# Substitutions in a nanobody against a Vagococcus elongatus SGNH esterase domain

The starting design is a nanobody (VHH) modelled against the SGNH hydrolase-type esterase domain-containing protein of Vagococcus elongatus. All structures and outcomes here are computed, and none has been checked by experiment.

Target sequence: MLVSKKGWNNLTKIILFGDSITAGWNEEGITDALTSKVAAIFPEDHIINAGIPGDTTSDGLKRLEAHVLRYQPDIVTLFFGANDVAIDRLISLNKYLANMVDIIEKIGPEKVILFSAPYTKQAIRKFDRPLSRCRKFSDGLAELAEEKGLPFVNVLDEMINSERADEWLQEDGLHFSDYGYQRLGELFTQKIMEKKRELNND

Starting design: QVKLEESGGGLVQAGGSLRLSCAASGSTSGIDPMGWFRQAPGKEREFVADIFLNNGNTYYADSVKGRFTIYRDNYKNTVYLQMNSLKPEDTAVYYCNALIRGSSDEYWGQGTQVTVSS

The two are predicted to dock like this:
Amino acid sequence: MLVSKKGWNNLTKIILFGDSITAGWNEEGITDALTSKVAAIFPEDHIINAGIPGDTTSDGLKRLEAHVLRYQPDIVTLFFGANDVAIDRLISLNKYLANMVDIIEKIGPEKVILFSAPYTKQAIRKFDRPLSRCRKFSDGLAELAEEKGLPFVNVLDEMINSERADEWLQEDGLHFSDYGYQRLGELFTQKIMEKKRELNND
Amino acid sequence: QVKLEESGGGLVQAGGSLRLSCAASGSTSGIDPMGWFRQAPGKEREFVADIFLNNGNTYYADSVKGRFTIYRDNYKNTVYLQMNSLKPEDTAVYYCNALIRGSSDEYWGQGTQVTVSS
């Protein structure tokens, strides 16, 4: 896809807000696996990775000021759900959606891009992150995004419709593989590009 | 625990230059990024510049781009803010800030006053 150069030279402050998947978690710990994909497409933009392993939307809300609002971002990708769906975290769909609404409103709806909870490898994760909860949370967020007219990526559907969903994941069935980060990076950069185009056509 | 010590503030005439330093000590592994914020009286603390220690990338607020340069010492947990072409509106307390990658931990220095006279 050709990228329009008009308006591209404007510096954009972009925050990648989420959990361990946003943080680029692998066997070596925190990495630049996601950030590097975004930076390669937007090399002059100010890109901040605000991923924290283990975070739910409740955790994100608590740190929103220090990790997001302080930097006065232009665009925020909002990618929570992988931990909210975990059965032992005891977060209902209604709580997840309420937290997302609070976060969206505090950031400013015009700045956000929403990403759903991902697929998890069911051979390993059916006990703690069953697909039914991943689907329930993803569908709930999709409905919220439609209601509010917000940009949205259904990560769960992208993984399942690829027919290679397990390949996106590491052996632990939760964290993303190199292949998964390549695909996630494409989803992130496509939506960020669309949002930047939208902001420049104001 | 991380401790941040700023130095280099002071009084300077408009058009002049200052260099701020921030040295990190203590449990410094995992610091990323380090940077500077500033706060003028009665105003919100605002981002000035930061540097990501793992890749050297730097970021600047629009108000200082082209005038301020952030850089690090290759062998120390020290970052510098070179401030050139200073304006009266740059007058503020400048705070060093450090985040720990993948954590909600955040550290601030005590601040150093920069005053730019017209």

Residues are numbered sequentially along each chain, not by an antibody scheme. The binder's CDR2 lies against a target strand, with F52 on target I48 and Y59 on target H46. Framework residues F37 and W108 rest against R70 on a target helix. In CDR3, E106 forms a salt bridge with that arginine, while R101 reaches target T31 and D32. Each variant is compared with its parent sequence, the best design up to that point.

## Y59S and E106Q

Binder Y59 packs against target H46, and binder E106 pairs with target R70. Replacing both leaves predicted affinity essentially unchanged, and the parent sequence stays. S59 hydrogen-bonds to target K13, while Q106 only grazes target A66 and R70. The new bond may offset the lost contacts.

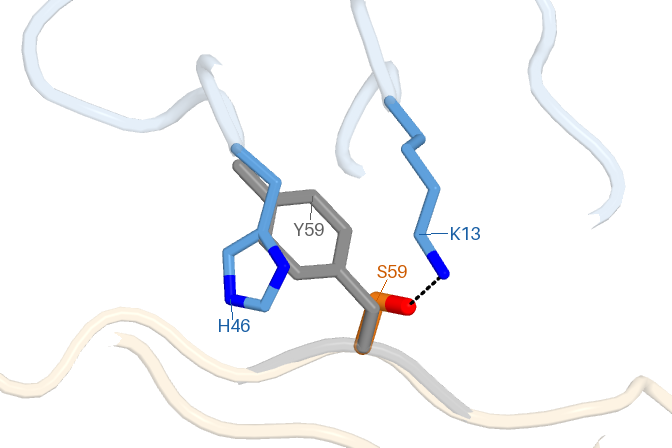
Y59S near target K13 and H46, with the old binder laid onto the new pose and the old side chain gray, the new one orange and target residues blue. In every panel, a dashed line is a polar contact in that particular model; the text goes by what most predictions agree on, which may be fewer bonds.

## R101N

Binder R101 forms a salt bridge with target D32 and a hydrogen bond to the target's T31 backbone. Asparagine here is predicted to destabilize the complex, and the variant has no reliable placement. A short, neutral amide probably cannot reproduce arginine's reach and charge.

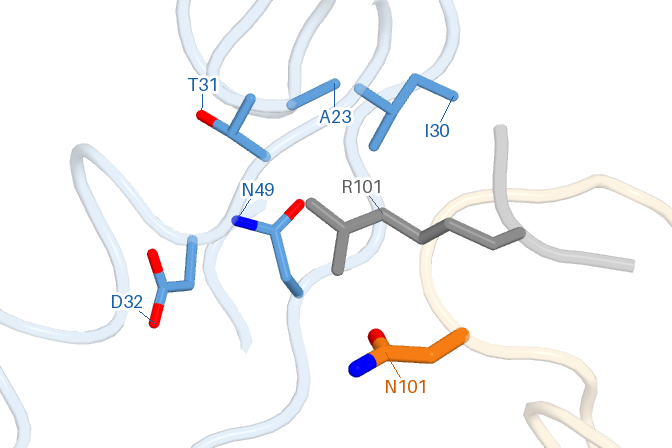
R101N with target I30, T31 and D32.

## Y59S and G102S

Serine replaces both binder Y59, which rests on target H46, and G102, which brushes target I30, G51, I52 and P53. The predicted effect is negative, with no dependable binding mode. Y59S was tolerated alongside E106Q, so suspicion falls on G102S, although neither substitution is tested alone.

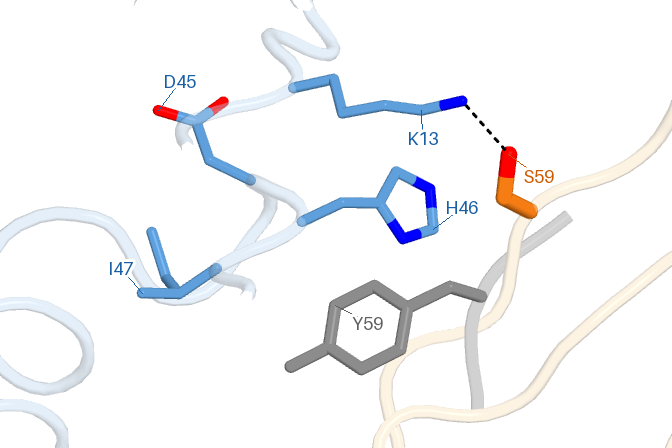
Y59S with target K13, D45, H46 and I47.

## E106T

Threonine removes the salt bridge between binder E106 and target R70. The modelled interface improves, and this variant becomes the parent sequence. T106 packs on target H67, the binder's S104 backbone hydrogen-bonds to that histidine, and binder D50 bonds to target H46. The compact side chain may let CDR3 settle against the helix.

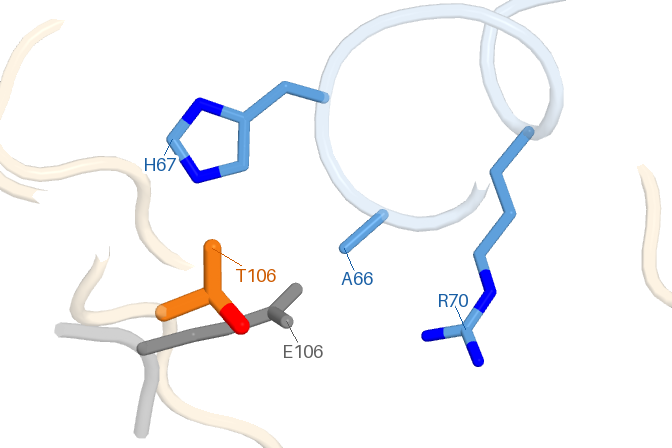
E106T with target A66, H67 and R70.

## R101E and S104Y

In the new parent, binder R101 bonds to the target backbone at A23 and T31, packs on I30 and N49, and pairs with D32. Binder S104 contacts target H67 through its backbone. The double substitution is strongly disfavored by the calculation and yields no trustworthy pose. Glutamate could be repelled by target D32, but the tyrosine's contribution cannot be separated.

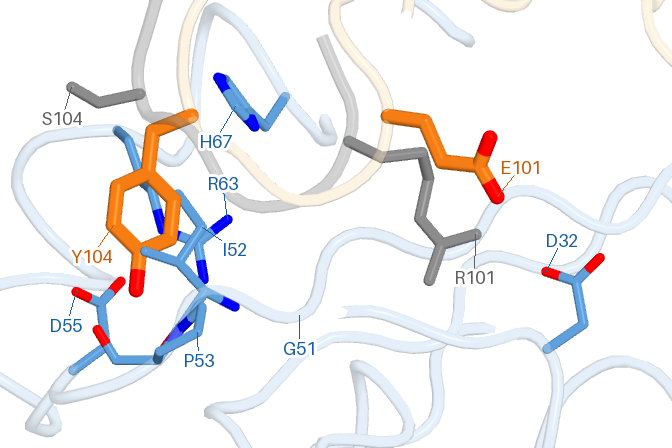
R101E and S104Y, laid onto the parent's pose, with target D32, I52, D55, R63 and H67.

## F52V and G102L

Binder F52, now lying on target H46, shrinks to valine, while G102, lightly touching the target loop around I52, grows to leucine. Predicted affinity decreases sharply, and the binder's position becomes uncertain. Lost aromatic packing, a crowded CDR3 or both could be responsible.

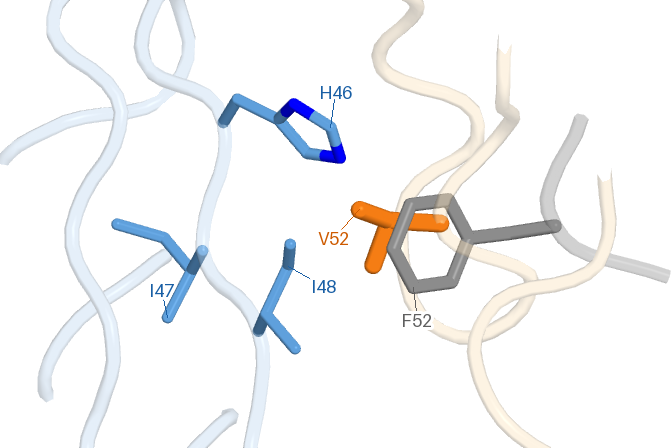
F52V with target H46, I47 and I48.

## M34L and R101I

Binder M34 in CDR1 makes no consistent target contact, whereas R101 engages the patch around target D32. The predicted effect of changing both is strongly negative, and no credible pose emerges. Isoleucine can form neither the salt bridge nor the side-chain hydrogen bonds, making R101I the likelier cause.

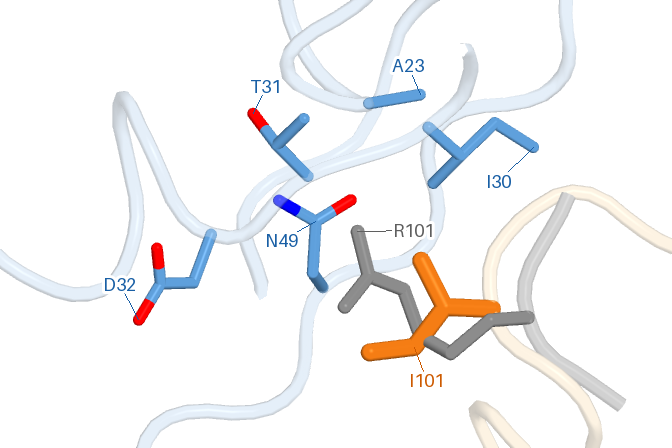
R101I with target A23, I30, T31, D32 and N49.

## L99F

Binder L99 in CDR3 packs against target Y71. With phenylalanine, the predicted effect is neutral, and the parent sequence is retained. The ring spreads over target I48, N49, A50, H67 and Y71. Binder P33 and F52 gain packing on the target strand, and binder D50 pairs with target K13. However, binder F47 leaves target H46 and W108 leaves target R70, so gains and losses appear to cancel.

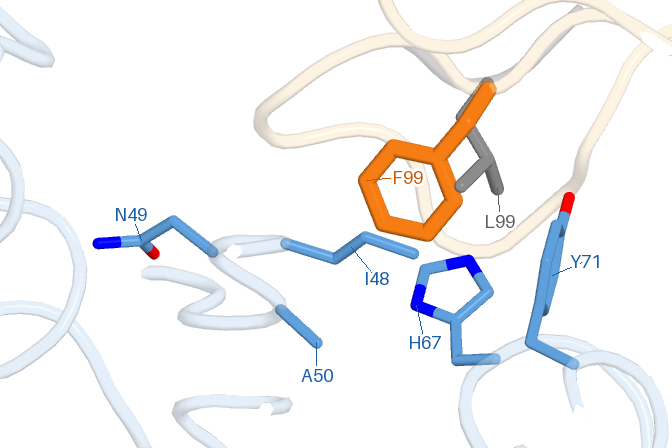
L99F with target I48, N49, A50, H67 and Y71.

## S104D and T106S

Both binder positions meet target H67, S104 by a backbone hydrogen bond and T106 by packing. Together, the substitutions are predicted to destabilize the complex substantially. D104 only skims target I52, R63 and H67, and S106 keeps no stable contact. Binder L99 also loses target Y71, and R101 its salt bridge, suggesting that CDR3 loosens as a whole.

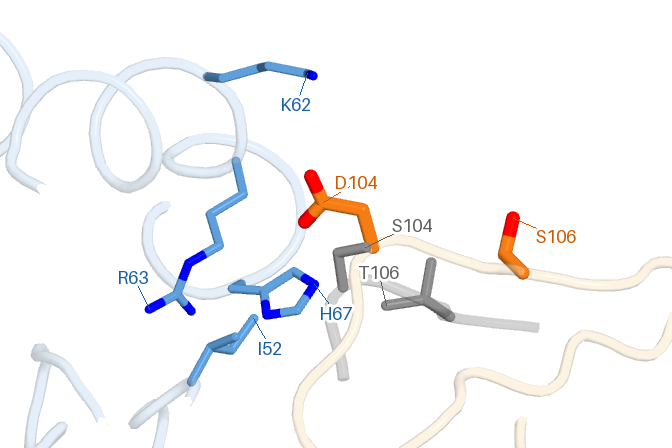
S104D and T106S with target I52, K62, R63 and H67.

## R101K and G102P

Lysine replaces binder R101 opposite target D32, and proline replaces G102 beside target G51 to P53. The modelled interface deteriorates severely, leaving no well-defined pose. Lysine keeps the charge but lacks arginine's flat hydrogen-bonding group, and proline restricts the backbone; either could matter.

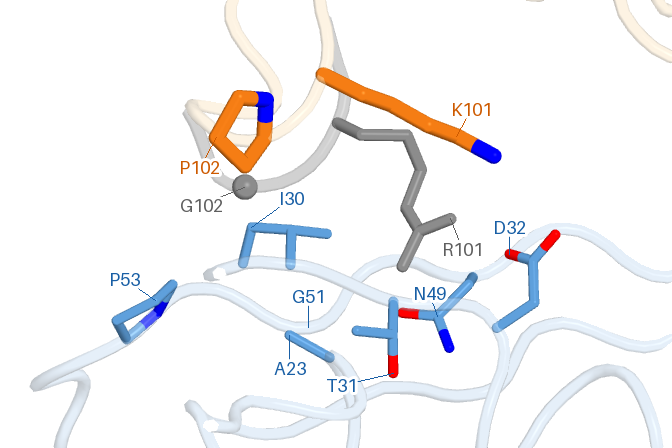
R101K and G102P, laid onto the parent's pose, with target I30, T31, D32, G51 and P53.

## R101Q

Glutamine alone replaces binder R101, with its bonds to target A23, T31 and D32. Predicted affinity decreases steeply, and the binder cannot be placed with confidence. As with asparagine, a neutral amide appears unable to stand in for arginine.

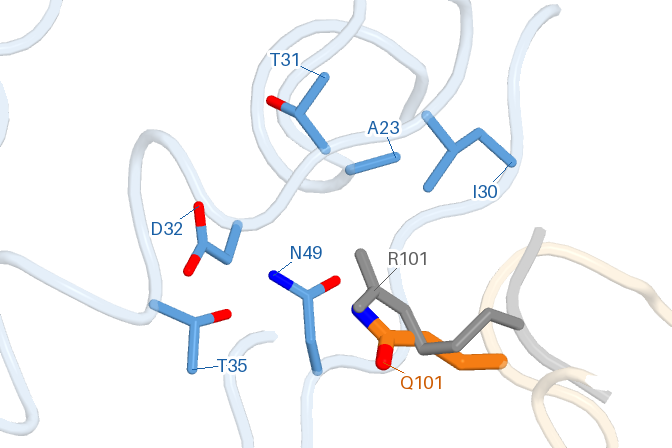
R101Q with target A23, I30, T31, D32 and N49.

## L99R

Arginine replaces binder L99, which rests on target Y71. The calculation strongly favors this variant, which becomes the parent sequence. R99 packs on target H67 and hydrogen-bonds to target Y71 and the A66 backbone, despite the nearby positive charge of target R70.

The pose also shifts. Binder F47 moves from target H46 to R70, binder D50 moves from target H46 to Y71, and binder F37 loses its contact with Y71. Arginine probably suits this helix because it adds hydrogen bonding to packing, which neither leucine nor phenylalanine can do with its side chain.

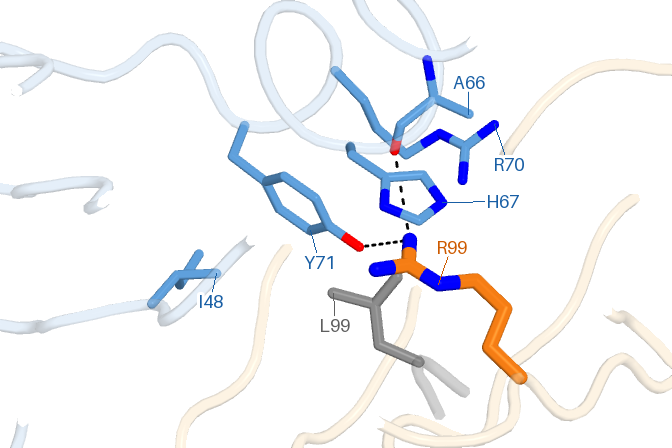
L99R with target A66, H67, R70 and Y71.

## S104Y and T106E

In the shifted pose, binder S104 only grazes target I52, R63 and H67, and T106 has no persistent contact. The pair of substitutions is predicted to stabilize the complex and is carried forward. Y104 packs on target I52, D55 and R63 and hydrogen-bonds to the latter two, while binder R99 trades its bond to target A66 for one to H67. E106, the starting residue restored, stays clear of the target. The contacts point to tyrosine as the source of the gain, though no variant isolates it.

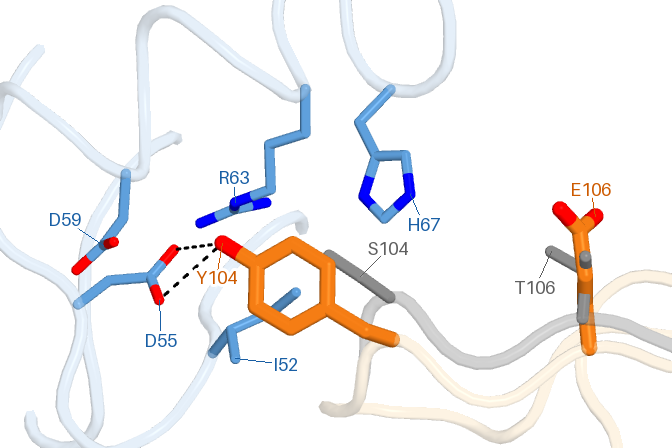
S104Y and T106E with target I52, D55, D59, R63 and H67.

## G102L

Binder G102 still lies lightly against target I30, G51, I52 and P53. With leucine as the only change, the modelled interface deteriorates markedly. L102 packs on target I30, while binder R101 loses that contact. The branched side chain appears to displace its neighbor without adequate compensation.

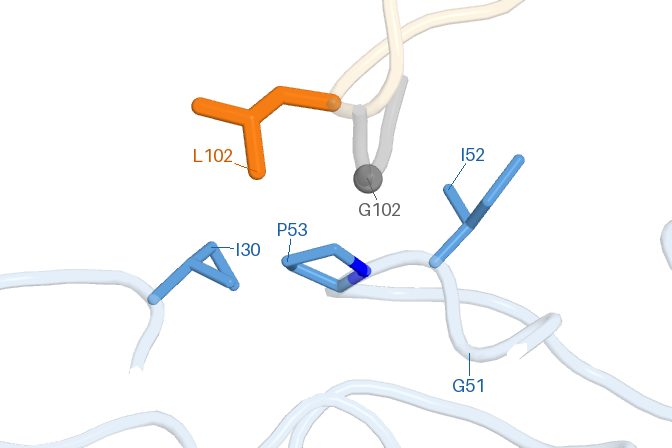
G102L with target I30, G51, I52 and P53.

## G102N

Asparagine replaces the same binder glycine, next to target I30 and G51. Predicted affinity is about level with that of the parent sequence, which is kept. N102 packs on target A23 and I30 and hydrogen-bonds to target N49 and the G51 backbone. Binder R101 again loses I30, but here the new bonds may repay the cost.

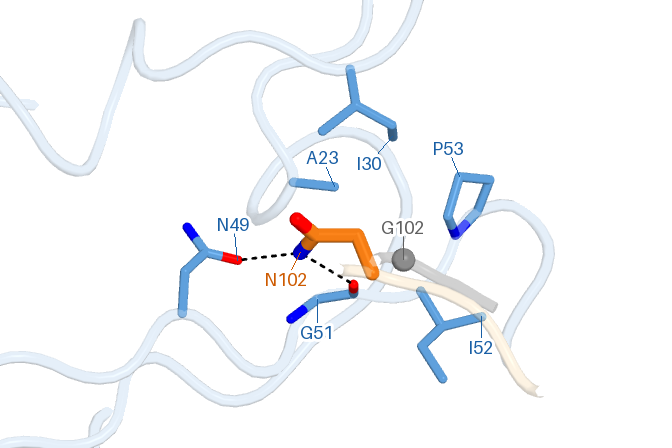
G102N with target A23, I30, N49 and G51.

## G102E

Glutamate adds length and charge at binder G102, beside target I30 and the loop around I52. It is heavily disfavored by the calculation. E102 packs on target I30, and binder R101 gains hydrogen bonds to target N49 and the G51 backbone. These contacts do not explain the decline; confining a charge without a partner is one possibility.

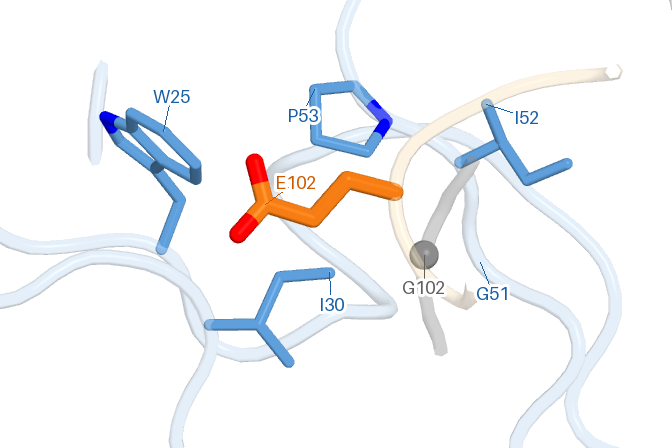
G102E with target W25, I30, G51, I52 and P53.

## R99Y and R101Q

Binder R99 hydrogen-bonds to target H67 and Y71, while R101 now only packs on target I30. Replacing both has a large negative predicted effect, with no reliable pose. R101Q was already damaging in an earlier parent, so this says little about tyrosine at position 99.

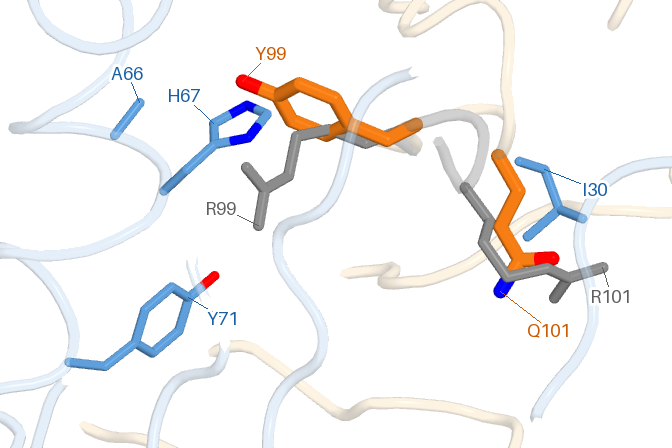
R99Y and R101Q, laid onto the parent's pose, with target I30, A66, H67 and Y71.

## Y59L

Binder Y59 now hydrogen-bonds to target H46 and packs on target I48 and Y71. With leucine, predicted affinity decreases greatly. L59 packs on all of these and on target K13, but the hydrogen bond is gone. Binder F47 gains target Y71, yet R99 loses its packing on target H67, and binder K65 approaches the like-charged target K13. A hydroxyl may be useful here, consistent with serine being tolerated in one earlier variant.

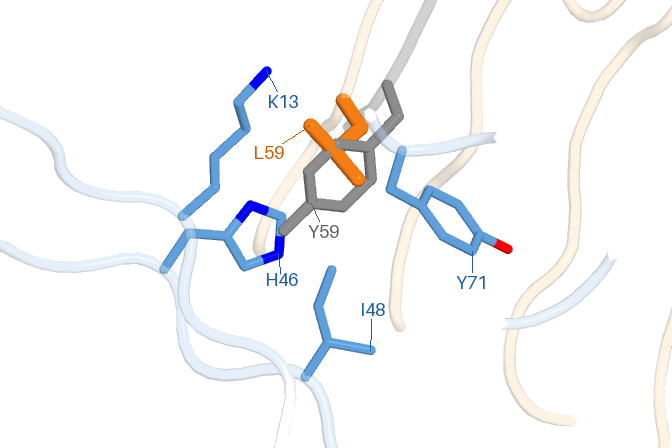
Y59L with target K13, H46, I48 and Y71.

## The final design

The best design overall is the variant made with S104Y and T106E. Because position 106 returns to glutamate, it differs from the start only by L99R and S104Y. Its interface is modelled with confidence, and its predicted affinity is far higher than the starting design's.

Final sequence: QVKLEESGGGLVQAGGSLRLSCAASGSTSGIDPMGWFRQAPGKEREFVADIFLNNGNTYYADSVKGRFTIYRDNYKNTVYLQMNSLKPEDTAVYYCNARIRGSYDEYWGQGTQVTVSS

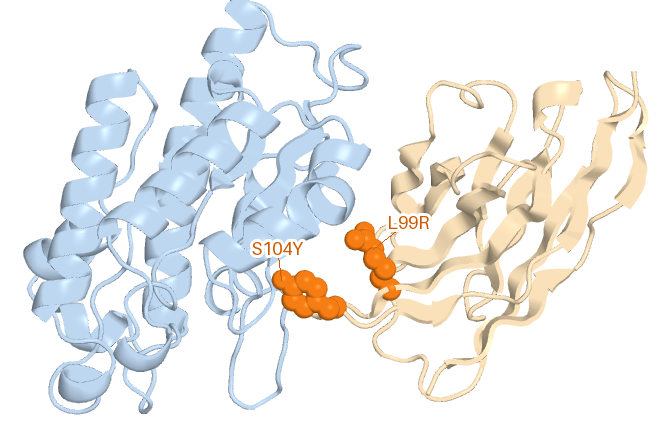
The final complex, with the target pale blue, the binder pale orange and side chains that differ from the start as orange spheres.

## What the predictions favor against this target

The predictions favor CDR3 side chains that both pack and hydrogen-bond: arginine at binder position 99 against target H67 and Y71, and tyrosine at 104 against target I52, D55 and R63. They also favor keeping R101. Every variant replacing it is disfavored, although its final contact with target I30 does not fully explain that sensitivity.

In the modelled complex, binder F52 and Y59 lay aromatic rings on target I48 and Y71, with Y59 also bonding to target H46 and binder N57 packing there. Binder D50 hydrogen-bonds to target Y71, and framework F37 and F47 cover target R70. A salt bridge from binder position 106 to R70 appears dispensable.

The calculations favor glycine or asparagine at binder position 102 and argue against leucine or glutamate there, leucine at 59, and neutral amides at 101. Added contacts alone do not ensure a predicted gain, particularly when neighboring residues lose theirs.